The binder covers a mostly helical surface on a DUF721 domain-containing protein from Barnesiella. A hydrophobic strip runs between the helices, with a tyrosine at one end, a lysine at the other and glutamates along its edges. The starting design lays its first helix against this strip.

Target sequence: MQRKETQSIGDILDEILQTQKLDIGLDGARARQAWQETMGEVVAQYTEQLSYEKGTLIVTLTSAILRNELFMCRSQIIQKLNDKIGRQTIQNIIFK

Starting binder: MSEEEEREKEENIIMATILMVKYKLVDDKNSEEGRMIRREILRFVRKIGDPEVEETAERVMNQ

Predicted starting complex, target first:
Amino acid sequence: MQRKETQSIGDILDEILQTQKLDIGLDGARARQAWQETMGEVVAQYTEQLSYEKGTLIVTLTSAILRNELFMCRSQIIQKLNDKIGRQTIQNIIFK
Amino acid sequence: MSEEEEREKEENIIMATILMVKYKLVDDKNSEEGRMIRREILRFVRKIGDPEVEETAERVMNQ
């Protein structure tokens, strides 16, 4: 159903909700892009899965040694990622 | 190449990767810390002997 020329209050509320969902999606895309740009192509080859939920970047790595070392640098990585994004999008990283 | 040689190469690649990440995290790349990490990257890259790894390391160290 398409309603482009007439909007109800319900239509306006739906648009606001969709805009909020798009903003959440943009934060995830920003976080994932910052990971790739900051950590580089070699880390990306060891990254099995990369997802973002409500301030948390979830990273699954195929190497336990790499995972443990990046965990020890977690605070510095968060700072670099947020500097790249230009805002405080990432509050925490979970390494799996 | 044997399975032992492949595993040793992958372990060296992982160590070089960790060093490259640490290098990216250093604030001043020309500091003593930055220079020491760069030297260690080169040491592992030479042990690995893979042109693609060498090219990647050069891009990281020249950023």
């Amino acid at each position: 159903m398409q309603r482009k020329e007439t909007q109800s209050i319900g239509d306006i509320l739906d648009e606001i909700l969709q805009t909020q969902k798009l903003d959440i999606g943009l934060d995830g895309a920003r976080a994932r892009q910052a990971w790739q740009e900051t950590m580089g192509e070699v880390v990306a080859q060891y990254t099995e899965q990369l997802s973002y939920e409500k301030g948390t970047l979830i990273v699954t790595l195929t190497s336990a040694i790499l995972r443990n070392e990046l965990f020890m640098c977690r605070s510095q990585i968060i700072q670099k990622l947020n500097d790249k994004i230009g805002r405080q999008t990432i509050q925490n990283i979970i390494f799996k | 190449m044997s399975e032992e040689e492949e595993r040793e190469k992958e372990e060296n690649i992982i160590m070089a990767t960790i060093l490259m990440v640490k290098y990216k995290l250093v604030d001043d790349k020309n500091s003593e810390e930055g220079r020491m990490i760069r030297r260690e990257i080169l040491r592992f890259v030479r042990k690995i002997g893979d042109p693609e790894v060498e090219e990647t390391a050069e891009r990281v160290m020249n950023q």

Every structure and effect described here is computed, not measured. Mutated residues always belong to the binder, and the partners they touch belong to the target.

The first candidate changes Glu10 to Gln, Thr17 to Ile and Lys24 to Arg. Glu10 grazes Tyr46, Thr17 rests on Val42, and Lys24 hydrogen-bonds to the backbone of Thr38 and Met39. Predicted affinity goes down sharply. Ile17 adds Tyr46 and the binder's Asp27 pairs with Lys80, but Arg24 merely leans on Met39. The lost hydrogen bonds may contribute, though no mutation is isolated.

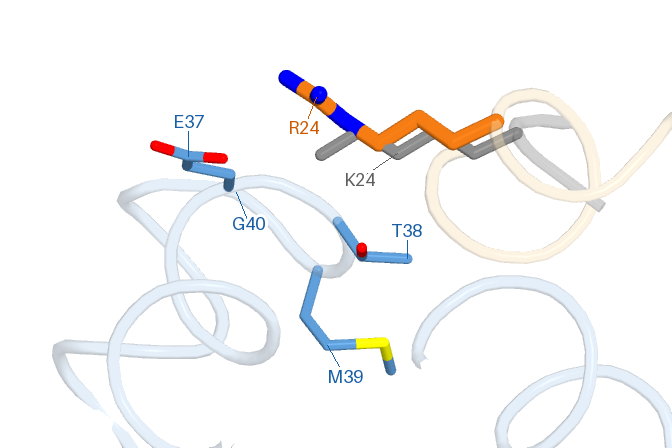
Lys24 to Arg beside Thr38 and Met39, with the old side chain gray, the new one orange and target residues blue. The close-ups each come from a single predicted structure, whose polar contacts are dashed; only those that persist from model to model count as bonds in the text.

Next come Val21 to Tyr and Leu25 to Phe. Val21 sits against Met39 and Leu70, and Leu25 among Cys73, Gln76, Ile77 and Lys80. With both in the binder, expected affinity falls steeply. No reliable pose emerges, plausibly because the rings are too bulky for these sites.

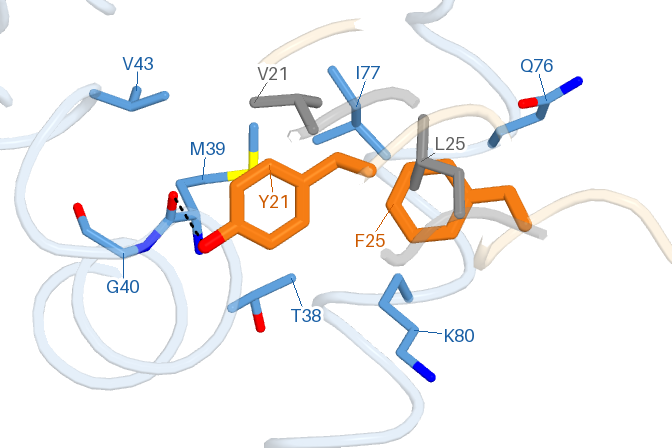
Val21 to Tyr and Leu25 to Phe near Met39, Gln76, Ile77 and Lys80.

Glu10 to Phe and Lys22 to Tyr replace the glutamate near Tyr46 and a lysine that touches Cys73 and forms a salt bridge with Glu69. They make modelled binding much weaker. The binder's placement becomes uncertain, and I suspect the missing charge pair, which tyrosine cannot supply.

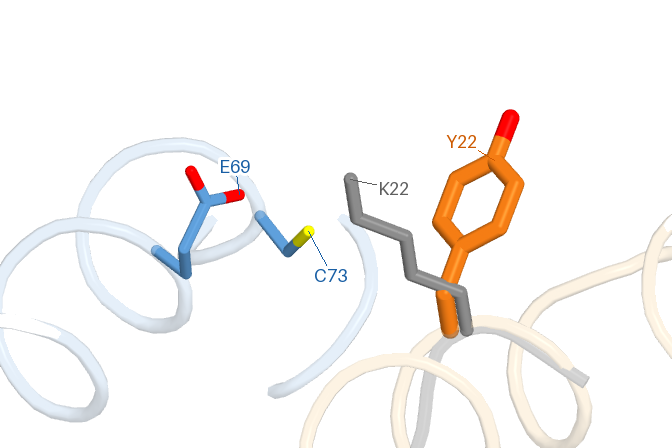
Lys22 to Tyr near Glu69 and Cys73, overlaid on the incumbent's pose.

Ile14 to Ala shortens a side chain lying on Tyr46, Ile65 and Leu66, while Lys22 to Ser shortens the partner of Glu69. Predicted affinity for this variant drops a long way. There is no dependable pose, probably because hydrophobic bulk and the positive charge go together.

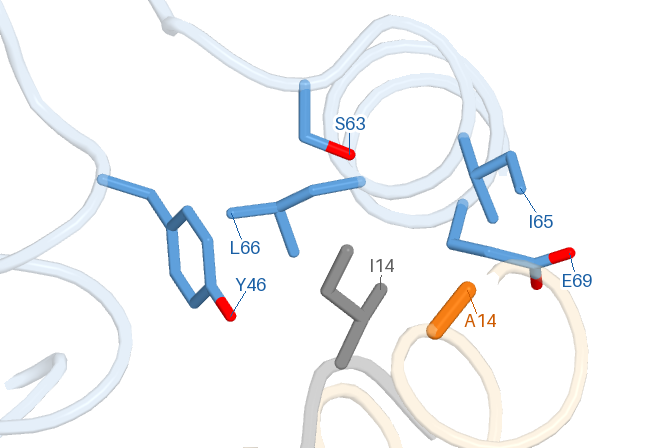
Ile14 to Ala beside Tyr46, Ile65 and Leu66.

Another candidate combines Ile13 to Leu, Ile14 to Val and Leu25 to Asp. Ile13 only brushes Tyr46, whereas Ile14 and Leu25 cover opposite ends of the strip. When these go in, computed affinity falls heavily. The complex is poorly defined; a carboxylate facing Cys73 and Ile77 is the likeliest cause, since burying charge is costly.

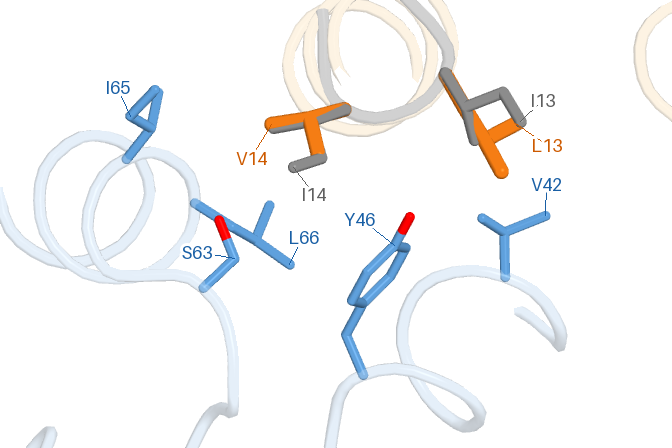
Ile13 to Leu and Ile14 to Val near Tyr46 and Ile65, overlaid on the incumbent's pose.

Glu10 to Arg, Ile18 to Asn and Val21 to Ile come together. Glu10 skims Tyr46, Ile18 lies on Leu66 and Glu69, and Val21 meets Met39 and Leu70. The set makes predicted binding far weaker. Without a trustworthy pose, I can only suggest that asparagine is too polar here or isoleucine too large.

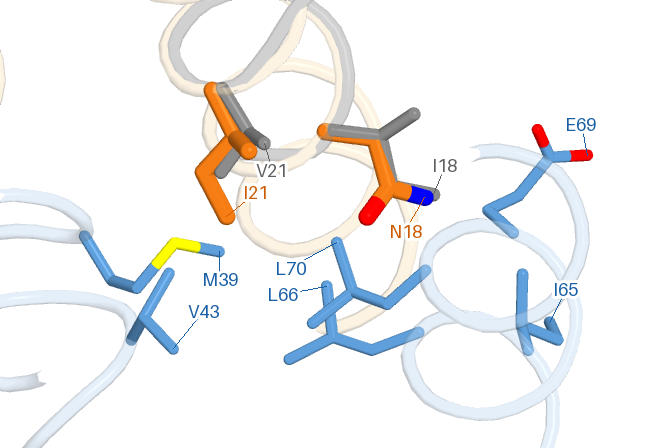
Ile18 to Asn and Val21 to Ile near Met39, Leu66, Glu69 and Leu70, overlaid on the incumbent's pose.

Val21 to Leu, Lys24 to His and Leu25 to Phe alter the stretch that contacts Leu70, the Thr38 and Met39 backbone, and Ile77. Expected affinity goes down sharply. No clear docking results, which could reflect crowding at 21 and 25 or histidine's shorter reach.

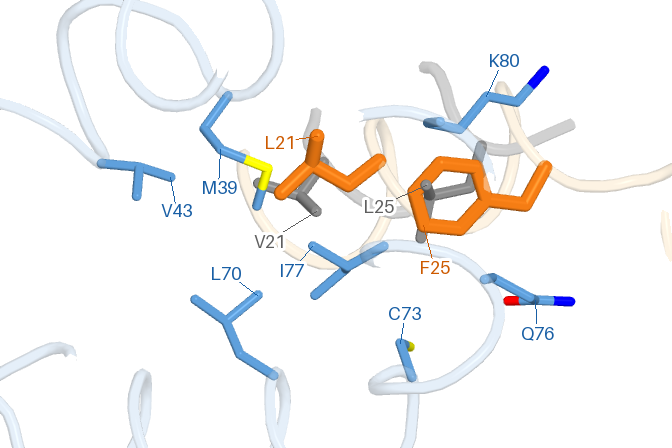
Val21 to Leu and Leu25 to Phe among Met39, Leu70, Cys73 and Ile77.

The following candidate takes Glu10 to Asn, Ile14 to Leu and Lys24 to Arg, changing two neighbours of Tyr46 and the lysine bonded to the target's backbone. With these in place, modelled affinity falls. Asn10 still grazes Tyr46 and Leu14 keeps Tyr46 and Ile65, but both Leu14 and the binder's Ile18 are off Leu66. Arg24 makes only glancing contacts, and the salt bridge gained between the binder's Asp27 and Lys80 apparently cannot compensate.

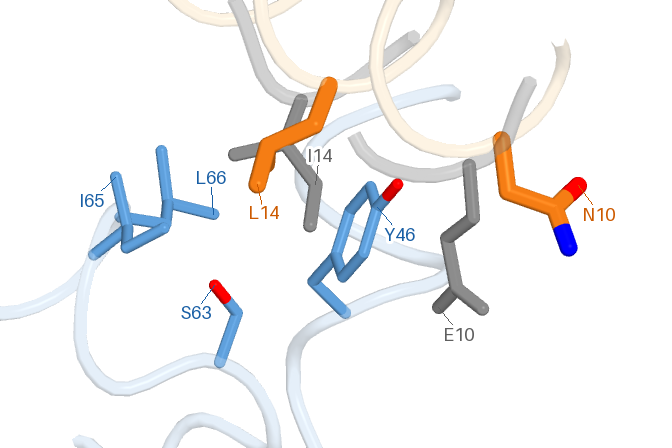
Ile14 to Leu and Glu10 to Asn near Tyr46, Ile65 and Leu66.

Ile13 to Ser and Ile14 to Val change the residue brushing Tyr46 and the one covering Tyr46, Ile65 and Leu66. The pair makes predicted binding much stronger, and this becomes the incumbent. Ser13 hydrogen-bonds to Gln45 and Tyr46, while Val14 touches Tyr46 and Ile65 and makes a backbone hydrogen bond to Tyr46. Elsewhere in the binder, Thr17 gains Val43, Tyr46 and Leu66, although Ile18 loses Leu66, Lys24 its bond to Met39, and Leu25 its contact with Lys80. Smaller side chains may let the helix settle closer around the tyrosine. Val14 also appeared alongside Leu13 and Asp25, so its effect seems to depend on its company.

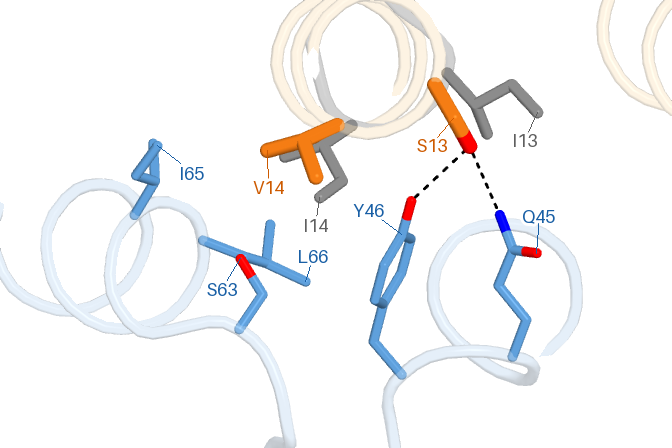
Ile13 to Ser and Ile14 to Val beside Gln45, Tyr46 and Ile65.

On that background come Glu10 to Thr, Val14 to Gln and Ile18 to His. Glu10 is near Tyr46, Val14 on Tyr46 and Ile65, and Ile18 on Glu69. Computed affinity drops steeply. The pose is unresolved, perhaps because polar groups at 14 and 18 suit the hydrophobic strip poorly.

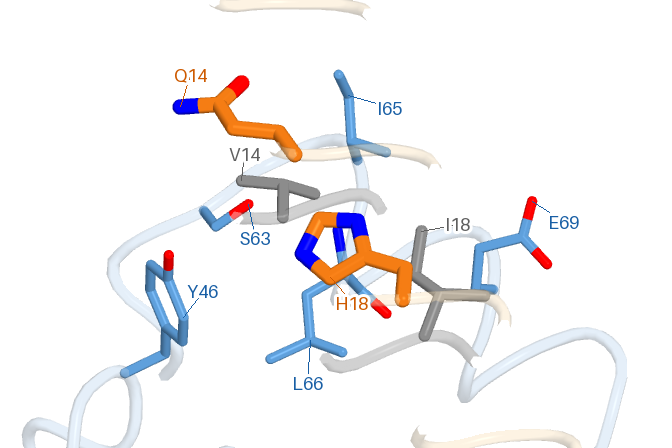
Val14 to Gln and Ile18 to His near Tyr46, Ile65 and Glu69.

Next are Glu10 to Leu, Lys24 to Phe and Leu25 to Ile. Glu10 skims Tyr46, Lys24 hydrogen-bonds with Thr38 and Lys80 and touches Val42, and Leu25 meets Cys73, Gln76 and Ile77. When you put these in, predicted affinity falls. Leu10 stays peripheral, Phe24 lies on Thr38, Met39 and Lys80, Ile25 adds Lys80, and the binder's Asp27 again pairs with that lysine. The added packing seems a poor trade for Lys24's hydrogen bonds.

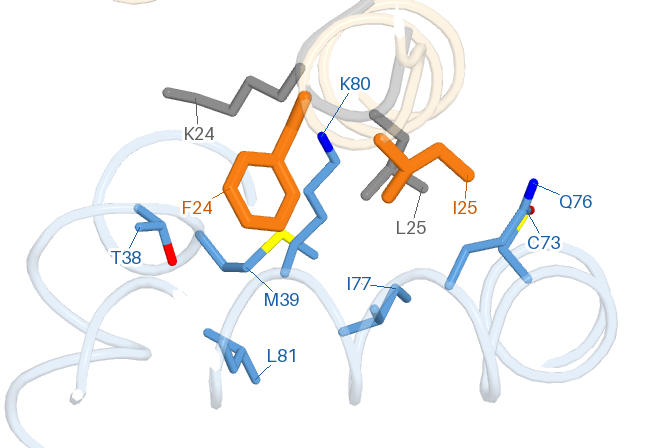
Lys24 to Phe and Leu25 to Ile near Thr38, Met39, Ile77 and Lys80.

Glu10 to Ala, Phe44 to Tyr and Thr56 to Leu span three helices. Glu10 grazes Tyr46, Phe44 on the second helix has no steady target contact, and Thr56 on the third touches Glu41. Together they make modelled binding stronger, and all three pass into the new incumbent. Leu56 reaches Val42 as well as Glu41, while Ala10 and Tyr44 gain nothing. Extra hydrophobic cover is a reasonable explanation, but alanine's preference for helices could also contribute.

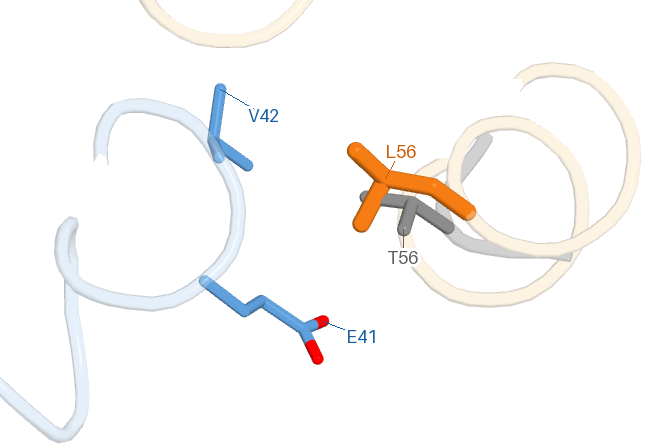
Thr56 to Leu beside Glu41 and Val42.

Val21 to Tyr and Lys22 to Val replace the contact with Met39 and Leu70 and the salt bridge to Glu69. Expected affinity goes far below the incumbent's. No convincing pose is found, consistent with excess bulk at 21, lost charge at 22, or both.

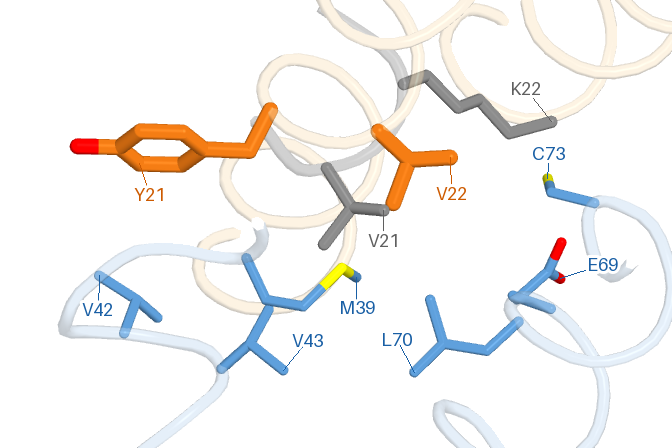
Val21 to Tyr and Lys22 to Val near Met39, Glu69 and Leu70.

Val14 to Met and Leu25 to Met act at both ends of the strip, on Tyr46 and Ile65 and on the patch from Cys73 to Lys80. With both methionines, computed affinity falls. Met14 reaches Leu66, but Met25 leaves Cys73 and the binder's Thr17 loses Val43. The longer chains may disturb the helix's seating, even though the binder's Lys29 no longer sits near the like-charged Lys80.

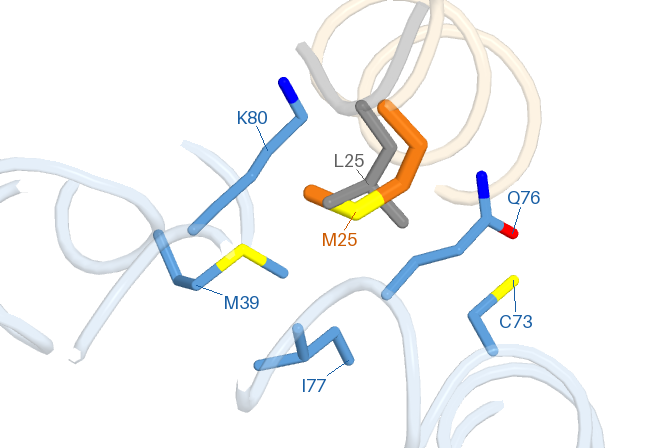
Leu25 to Met among Cys73, Gln76, Ile77 and Lys80.

Another candidate takes Thr17 to Met, Val21 to Leu and Leu56 to His. Thr17 nestles among Val42, Val43, Tyr46 and Leu66, Val21 meets Met39 and Leu70, and Leu56 covers Glu41 and Val42. The mutations make predicted binding much weaker. Placement is uncertain, and overfilling the centre of the interface is my best guess.

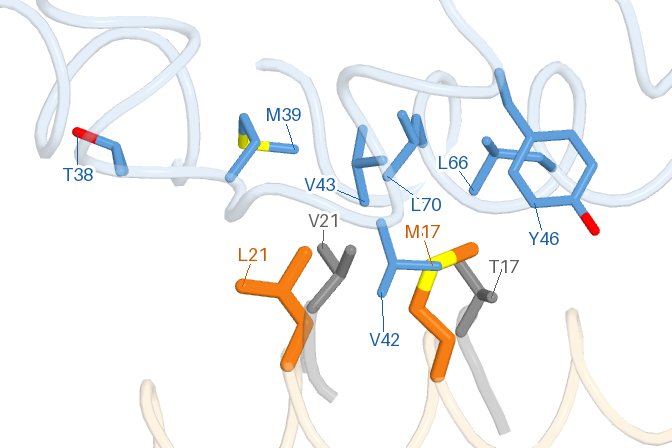
Thr17 to Met and Val21 to Leu among Met39, Val43, Tyr46 and Leu70.

Leu25 to Gln, Leu56 to Tyr and Gln63 to Leu alter the leucine by Ile77, the leucine on Glu41 and Val42, and a terminal residue that brushes Glu41. Predicted affinity drops sharply. No reliable pose remains; a polar group at 25 may be responsible, though the other mutations cannot be excluded.

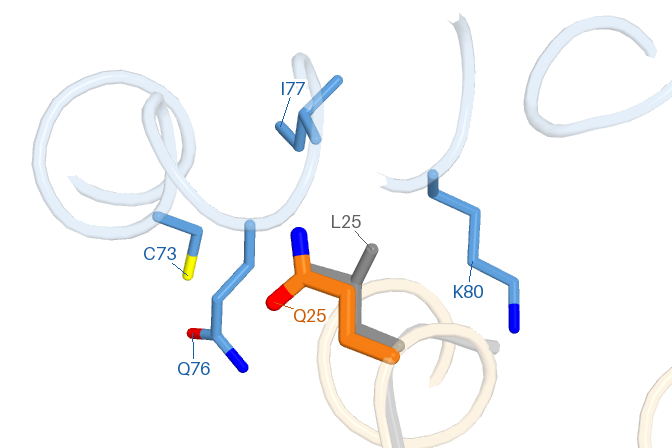
Leu25 to Gln near Cys73, Gln76, Ile77 and Lys80, overlaid on the incumbent's pose.

The best design therefore carries Glu10 to Ala, Ile13 to Ser, Ile14 to Val, Phe44 to Tyr and Thr56 to Leu. It is predicted to bind far better than the start, with a confidently modelled interface.

Final binder: MSEEEEREKAENSVMATILMVKYKLVDDKNSEEGRMIRREILRYVRKIGDPEVEELAERVMNQ

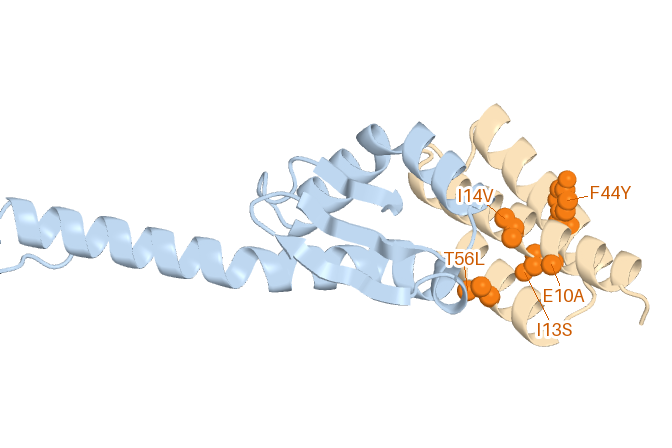
The final complex, with the target pale blue, the binder pale orange and side chains that differ from the start as orange spheres.

Against this target, the predictions favor compact side chains along the binder's first helix: Val14 against Tyr46 and Ile65, Thr17 among Val42, Val43, Tyr46 and Leu66, and Val21 on Met39 and Leu70. Serine at 13 is favored together with Val14, although its hydrogen bonds are not among the final design's main contacts. Aliphatic Ile18 and Leu25 complete the packing, Lys22 pairs with Glu69, and Lys24 bonds to the backbone of Thr38. From the binder's third helix, Leu56 covers Glu41 and Val42, and Arg59 forms a salt bridge with Glu41.

The predictions disfavor larger residues at 17 and 21, polar ones at 14, 18 and 25, an aromatic ring at 25, and replacing Lys22 or Lys24. All of these were tested in combination, so the overall pattern is firmer than the verdict on any single position.